Residue swaps in a minibinder against 8-oxo-dGTP diphosphatase

The target, 8-oxo-dGTP diphosphatase, is an enzyme that breaks down an oxidized DNA building block. The surface covered here mixes three kinds of chemistry. There is a greasy stretch around P45, V48, M51, L135 and P136, a set of basic residues that includes K24, R42, K58 and R97, and a set of acidic ones that includes E47, E53, E72, E75, E117 and D138. The binder is a 93-residue minibinder that meets this surface mainly through its long second helix, with help from its first and fifth helices and from a loop around residues 77 to 80.

Target sequence: MARWEPVQTERASESEQTERRDPKVVVGAAIIADGRVLACARSAPPEVAGMWEFPGGKVEPGESETAALVRECAEELAVRVEIGDRVGRNVRMAHGRSVLKVYAARLLHGDRPKALEHSALRWLSAAELDTVTWLPADAPIVAALRPLLLAD

Starting binder sequence: QVPNFSLPTLLRMIETLKAEKERAGGDAEARKAILNGIALVVEEMDYQLDEMTEEELAGEGFSEEQLAARRRAKRRPRRYSSAAALLEIARRQ

The two are predicted to dock like this:
């Protein structure tokens, strides 16, 4: 008995693991102080050196998105943060297999960020947001962030 | 359903885009567009490499030091990049 399906449908996705998964969640923090947001320059790989992102990382199993951001900010920047509202919409990554969610955040206790994992840090006003090259996933967030920076 | 590009294909795409960036010279708009393309390929490589076992990664040339670094950073793909490790391996060959 022969059946013919479009080549791209079911074949390569079969496995003992679940073939359909919720996207992996990556969180980012738009840390805002004095009408400026913190941008962090990638150091690796060299091919993307000079591109900028919001600090953050992957959410662990059993970890909340907020807990992941607090942890990542401590690890990447040595700062404590309070996490606020979402900035922009979910941004699909890796053809929809990952999703970026960015939250507004503020520094606690007068903490000052240190570049523990990035090659550079910059505080950008709304007018300065386009003076750096953002990673593709972060660019839609920057567009959503601009009016928030202006309203402060 | 979109087929995934293989790692050798993704590596060739990076090399092609790097050569295109060199040819663009001082054309800022062209260079920015090419950098965006490179970043998307790196993102795909990171996703695929994050799904691989250590045995599979060793088959791609990952050293024990690179595997140990990955274990320490496994849940932080935005800072640690398995693609960076693979690109380093490719450059040495």
């Amino acid at each position: 008995m022969a059946r013919w399906e479009p080549v791209q449908t079911e074949r390569a996705s079969e496995s003992e693991q679940t073939e359909r998964r919720d996207p992996k969640v990556v969180v980012g923090a738009a840390i805002i102080a004095d009408g400026r947001v913190l941008a962090c320059a990638r150091s690796a790989p060299p091919e993307v050196a000079g591109m900028w992102e919001f600090p953050g990382g992957k959410v662990e199993p059993g970890e909340s998105e907020t807990a992941a951001l607090v942890r990542e900010c401590a690890e990447e920047l040595a700062v404590r943060v309070e996490i606020g509202d979402r900035v922009g919409r979910n941004v699909r990554m890796a053809h929809g297999r990952s999703v970026l969610k960015v939250y507004a955040a503020r520094l606690l206790h007068g903490d000052r960020p240190k570049a523990l994992e990035h090659s550079a840090l910059r505080w950008l006003s709304a007018a300065e947001l386009d003076t750096v090259t953002w990673l593709p996933a972060d660019a839609p967030i920057v567009a959503a962030l601009r009016p928030l920076l202006l309203a402060d | 359903q979109v087929p995934n590009f293989s790692l050798p294909t993704l590596l060739r795409m990076i090399e092609t885009l790097k050569a295109e960036k060199e040819r663009a010279g001082g054309d800022a708009e062209a260079r920015k567009a090419i950098l965006n393309g490179i970043a998307l390929v790196v993102e795909e490589m990171d996703y695929q490499l994050d799904e691989m076992t250590e045995e599979e990664l060793a088959g791609e040339g990952f050293s024990e030091e690179q595997l140990a670094a990955r274990r320490r950073a496994k849940r932080r793909p935005r800072r640690y990049s398995s693609a960076a490790a693979l690109l380093e391996i490719a450059r040495r060959q």

The structures and the binding effects described here are all computed estimates, and only experiments could confirm them. Each candidate is compared with the reference, meaning the best design so far, and every swap is made in the binder.

The first candidate carries three swaps on helix 2: N36→A, Y47→D and E51→D. In the starting design, N36 packs against the target's P136, Y47 lies against K24, A94 and R97, and E51 forms salt bridges with R21 and K24. Predicted affinity is about unchanged, and the reference stays as it was. A36 keeps only slight contact with the target, while D47 gains salt bridges with K24 and R97 and D51 keeps both of its own. Charge pairing gained at 47 may offset packing lost there and at 36.

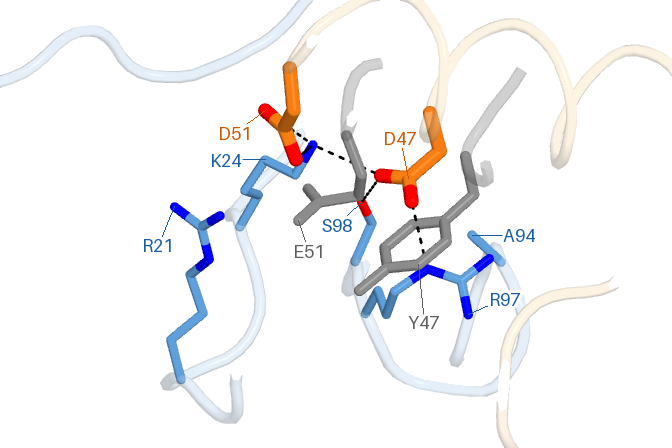
Y47→D and E51→D beside the target's R21, K24, A94, R97 and S98, with the old side chains in gray, the new ones in orange and the target's residues in blue. In every panel, a dashed line is a polar contact in that particular model; some don't hold up in repeat predictions, and the text doesn't count them.

The next candidate combines I38→V, A39→K and E44→I, also on helix 2. I38 packs on the target's E47, A39 sits against M51 and P136, and E44 makes a salt bridge with R97. The trio is computed to be strongly unfavorable, so it is dropped. The model no longer places the binder with confidence, which leaves no new contacts to read. One plausible factor is E44→I, which takes away the negative charge facing R97, but the three swaps cannot be separated.

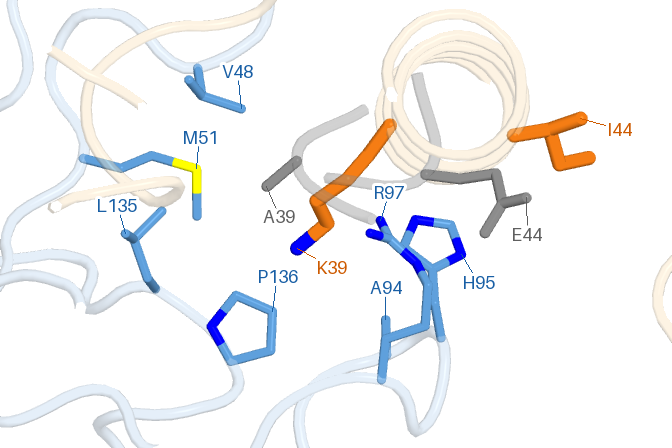
A39→K and E44→I near the target's V48, M51, A94, H95, R97, L135 and P136.

A single swap follows, Y47→F, which removes only the hydroxyl from the ring that rests on the target's K24, A94 and R97. The candidate is predicted to bind about as tightly as the reference, which is kept. F47 still packs on A94 and R97 but loses K24. Nearby, the binder's N4 gives up its hydrogen bond to R97, while the backbone of V2 gains one to H95. The hydroxyl seems to matter little here, probably because the ring still supplies most of the packing.

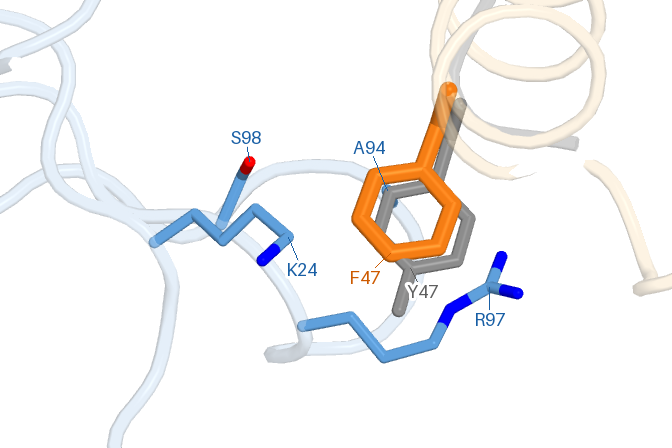
Y47→F beside the target's K24, A94, R97 and S98.

Now three separate places change at once: E43→F, R78→Y and L87→N. E43 packs on the target's M93 and hydrogen-bonds to the backbone of A94. R78 packs on V26, E53 and G57, forms salt bridges with E53 and D138, and bonds to R42 through its own backbone. L87 packs on P45 and E47. Predicted affinity is far lower, and the reference is unchanged. F43 does pack on M93 and A94, but Y78 has no lasting contact, N87 only grazes E47, and the whole binder shifts. Tyrosine cannot replace arginine's positive charge opposite E53 and D138, which is a likely part of the loss, though not one this trio isolates.

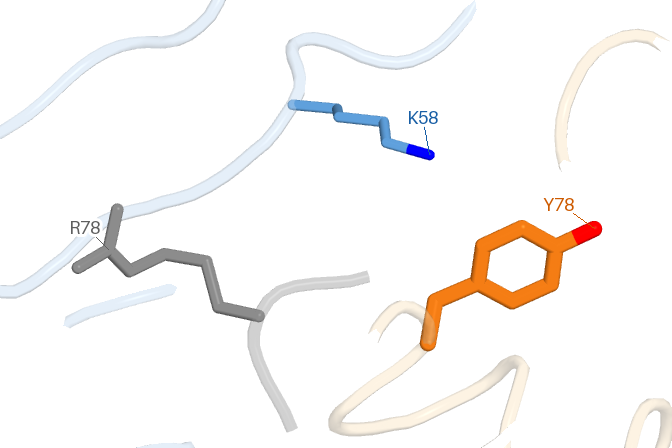
R78→Y near the target's K58, with the old binder laid onto the new pose.

Position 50, on helix 2, is tested alone with D50→F. In the reference, D50 makes only slight contact with the target's K58. This candidate is predicted to bind much more tightly, and it becomes the new reference. F50 packs on K58, and the binder resettles: K32 now packs on T133, D46 forms a salt bridge with K58, and E51 packs on K24, while V42 leaves P45 and Y47 leaves K24. A large nonpolar ring can rest against the carbon chain of a lysine, which may help, although the resettling could account for some of the gain.

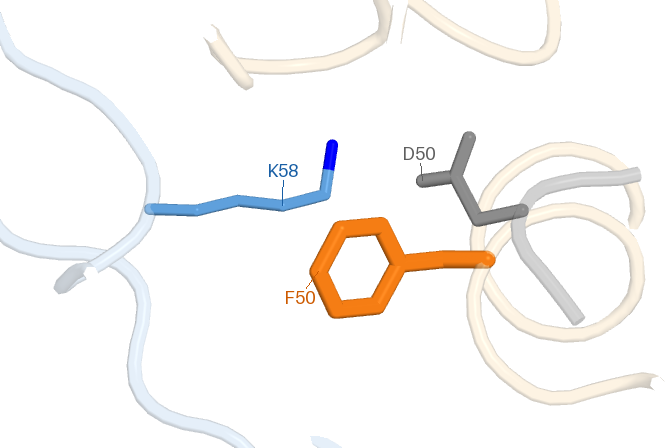
D50→F beside the target's K58.

From this new reference, a candidate takes D46→Q, F50→Y and R75→L. D46 has its salt bridge with the target's K58, F50 packs on that same lysine, and R75 lies loosely near E60. Together the swaps are predicted to destabilize the complex severely, and they are not kept. Q46 brushes R42 and P45, Y50 and L75 hold no lasting contact, and the pose moves, costing K18 its contacts with E47 and K32 its packing on T133. Glutamine is neutral and cannot pair with K58 as aspartate does, so D46→Q may well contribute.

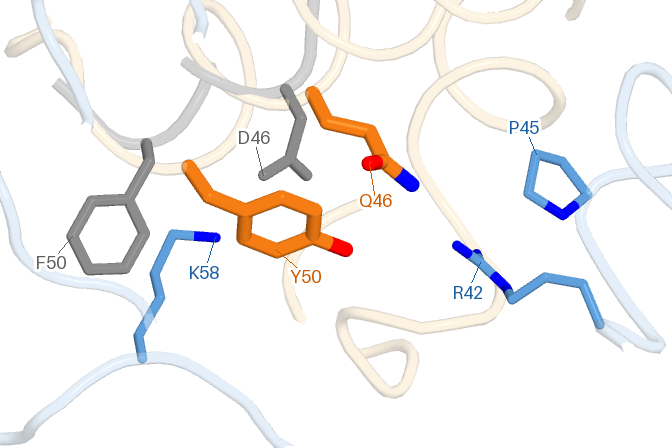
D46→Q and F50→Y near the target's R42, P45 and K58.

Another helix 2 trio is K32→Y, I38→T and E44→S. K32 packs on the target's T133, I38 on E47, and E44 holds its salt bridge with R97. The complex is predicted to be much weaker, and the reference stands. Once more the model gives no trustworthy placement. Serine, like the isoleucine tried earlier at 44, has no charge to offer R97, which could be part of the problem, but the trio does not show how much each swap matters.

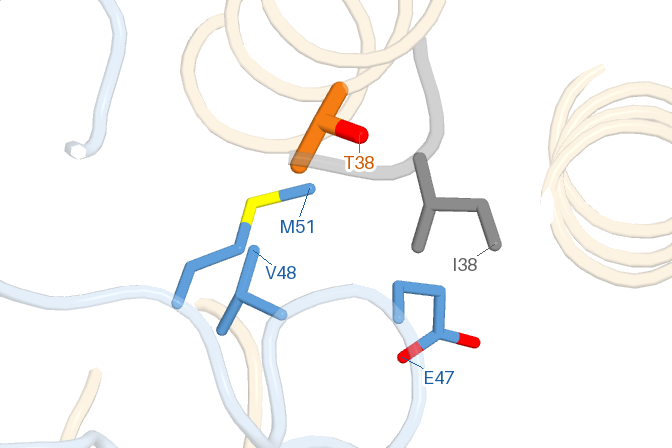
I38→T near the target's E47, V48 and M51.

The next candidate joins V2→D near the start of the chain, E54→D on helix 3 and Y80→F in the loop. V2 packs on the target's H95, E54 has no steady partner, and Y80 packs on R42, P45, V48 and L135. Predicted affinity increases plainly, and all three swaps carry forward. D2 and D54 touch nothing lasting, F80 keeps all four of its neighbors, and R78 loses its packing on E117. The contacts do not explain the gain. Phenylalanine, lacking the polar hydroxyl, is at least a natural fit for the greasy part of this pocket.

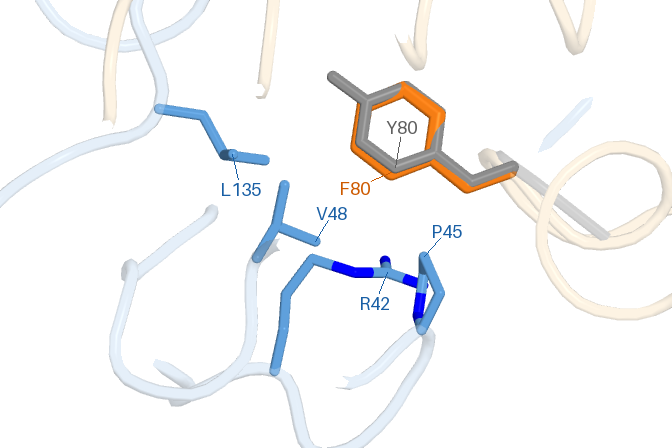
Y80→F beside the target's R42, P45, V48 and L135.

R79→S is tried by itself. In the current pose R79 packs on the target's V26, bonds to R42 through its backbone, and forms salt bridges with E53 and D138. The swap is computed to be highly unfavorable, and R79 is retained. S79 makes only fleeting contact with E117 and the pose shifts. R78 picks up a salt bridge with E53, but D46 loses its own with K58 and K32 leaves T133. The short, neutral serine cannot replace arginine's charge, the likeliest reason for the drop.

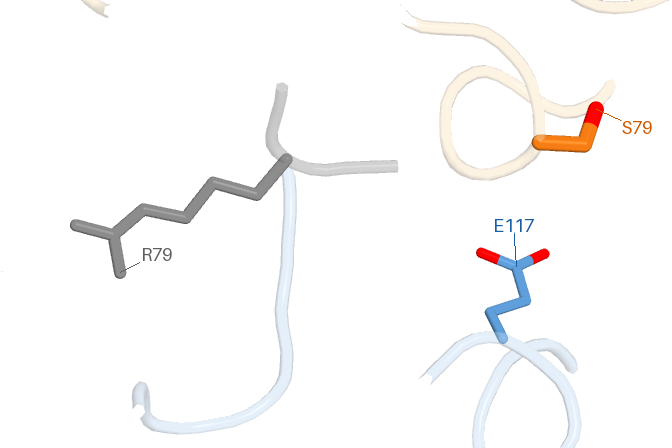
R79→S near the target's E117, with the old binder laid onto the new pose.

Three scattered swaps come next: Q1→H, N36→W and P77→G. Q1 and N36 have only light contact, Q1 with the target's R97 and N36 with M51, W134 and P136, while P77 packs on K58 and E60. The candidate is predicted to bind more weakly, so the reference remains. H1 has no steady contact, W36 packs on P136 and A139, and G77 forms a backbone-to-backbone hydrogen bond with K58. E51 also gains a salt bridge with R21. With several contacts gained, the interface does not account for the loss.

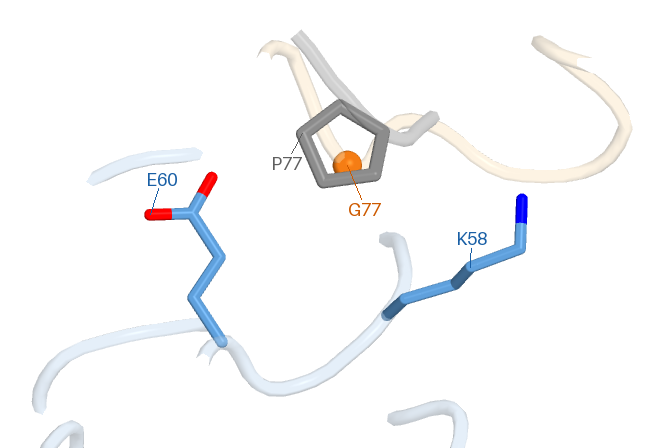
P77→G beside the target's K58 and E60.

K18→F on helix 1 is combined with V42→A and E44→Y on helix 2. K18 packs on and forms a salt bridge with the target's E47, V42 lightly touches P45 and V48, and E44 pairs with R97 and hydrogen-bonds to H95. Predicted affinity falls sharply, and none of the three is adopted. No reliable pose results. Two of the swaps erase charges that had opposite partners on the target, a reasonable though unseparated explanation.

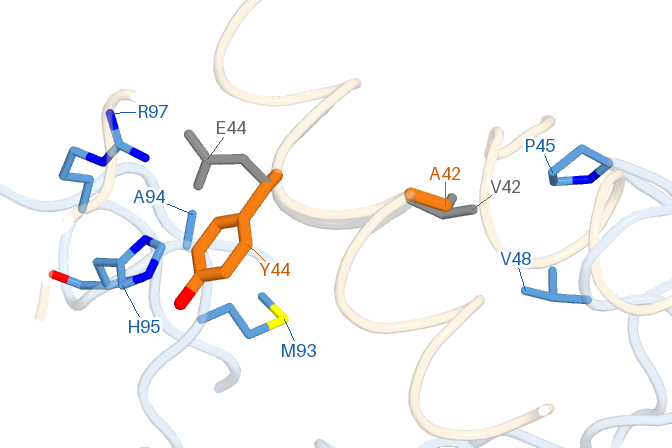
V42→A and E44→Y near the target's P45, V48, M93, A94, H95 and R97, with the variant laid onto the earlier design's pose.

A further trio is A19→E on helix 1 with E43→T and F50→D on helix 2, the last restoring the residue of the starting design. A19 has no steady contact, E43 packs on the target's M93, and F50 packs on K24 and K58. This combination is predicted to stabilize the complex, a plain gain, and it becomes the reference. E19 still touches nothing lasting, T43 keeps M93, and D50 now forms a salt bridge with K58. N4 gains a hydrogen bond to R97, while A39 leaves M51. Aspartate's charge suits K58, and in this pose it makes a pairing that it lacked in the starting design. That may help, but the gain belongs to the trio.

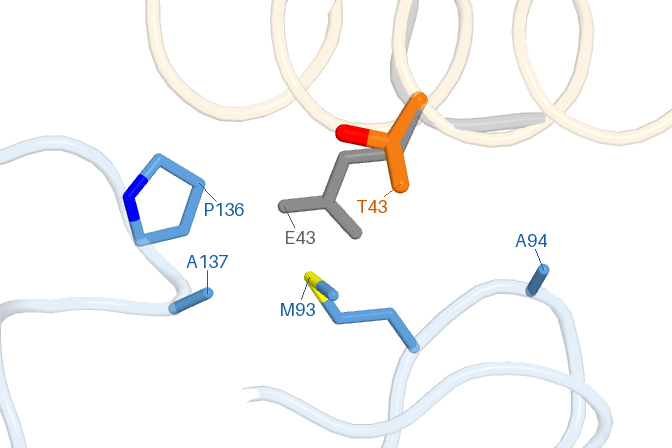
E43→T near the target's M93, A94, P136 and A137.

L35→E changes one helix 2 residue that packs on the target's M51. It is predicted to destabilize the complex greatly, and L35 stays. E35 barely reaches M51, and the pose shifts. A39 packs on M51 instead and V42 gains P45 and V48, but K32 loses T133, D46 loses its salt bridge with K58 and P77 loses E60. A charged acid is a poor match for a nonpolar methionine, which probably drives the change.

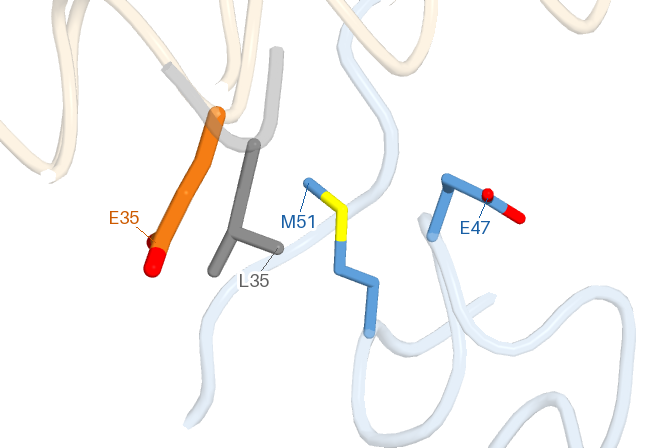
L35→E beside the target's E47 and M51.

F80→L returns to the loop, where F80 packs on the target's R42, P45, V48 and L135. The predicted binding is much the same, and F80 is retained. L80 packs only on R42, yet A39 regains M51, D50 packs on K58 and E51 forms a salt bridge with R21, while the backbone of R78 loses its bond to K58. Leucine is still nonpolar, and the gains elsewhere may make up for its smaller footprint.

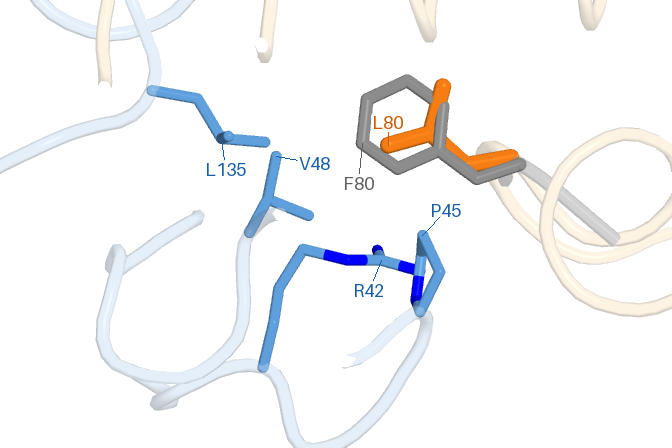
F80→L beside the target's R42, P45, V48 and L135.

R76→E reverses a charge in the loop, at a residue with no steady contact with the target. There is no real change in predicted affinity, and the swap is not carried forward. E76 is just as free of contact. Around it, P3 gains H95, and P77 and S81 gain hydrogen bonds to K58, while N4 loses R97 and the backbone of R78 loses K58. A side chain that does not touch the target probably has little direct say in binding.

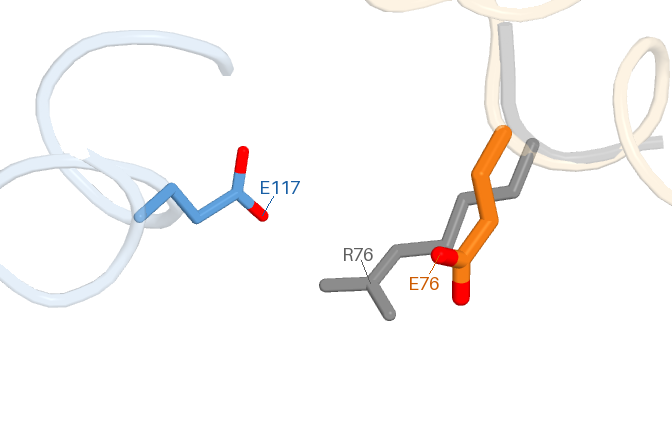
R76→E near the target's E117.

The next candidate combines N4→Y, K18→E and D46→M. N4 hydrogen-bonds to the target's R97, K18 forms a salt bridge with E47, and D46 does so with K58. The set is computed to be very unfavorable, and the reference holds. Y4 packs on A12 and H95, M46 on P45 and E47, and E18 has no steady contact. The binder shifts, and K32, L35 and I38 lose T133, M51 and E47. E18 would face E47 with a like charge, and M46 cannot pair with K58, so both may contribute.

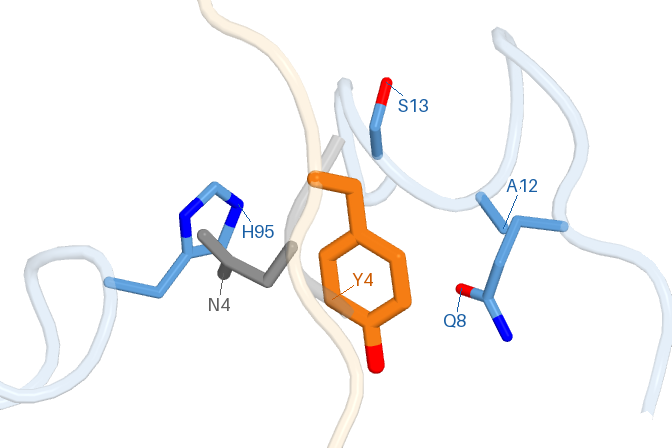
N4→Y near the target's Q8, A12, S13 and H95, with the old binder laid onto the new pose.

That was the final candidate. The best design overall is the one that gained A19→E, E43→T and F50→D. It differs from the starting design by V2→D, A19→E, E43→T, E54→D and Y80→F, and its predicted affinity is far higher.

Final binder sequence: QDPNFSLPTLLRMIETLKEEKERAGGDAEARKAILNGIALVVTEMDYQLDEMTDEELAGEGFSEEQLAARRRAKRRPRRFSSAAALLEIARRQ

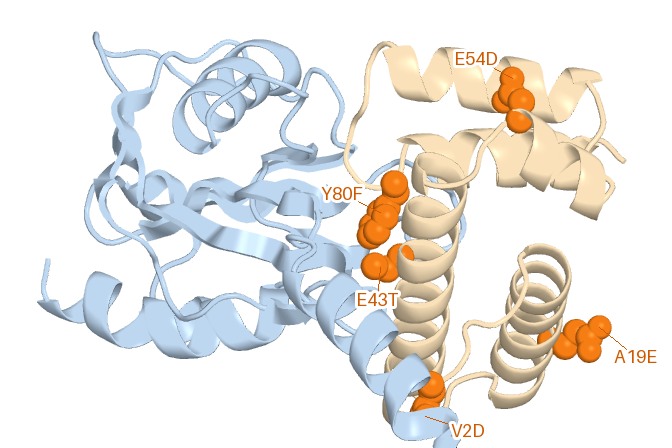
The whole final complex, with the target in pale blue, the binder in pale orange and the side chains that differ from the start shown as orange spheres.

What does this target want from a binder? The predictions favor matching each patch with its complement. Against M51 they favor a nonpolar side chain at 35, since glutamate there does badly on its own. Against E53 and D138 they favor arginine at 79, whose loss alone is just as costly. Position 80, facing P45, V48 and L135, accepts phenylalanine or leucine about equally.

Other lessons are less certain because swaps came together. An acid at 44 for R97, an acid at 46 for K58 and a lysine at 18 for E47 all look worth keeping, since every candidate that replaced one of them fared far worse, always in company. Position 50 depends on the pose: phenylalanine alone helped greatly at first, yet aspartate sits there in the best design. Position 47 is tolerant, with phenylalanine matching tyrosine, and 76 tolerates even a reversed charge.

What to avoid, then, is an acid against M51, the loss of arginine at 79 and, more tentatively, neutral or like-charged residues where the target offers a charge to pair with.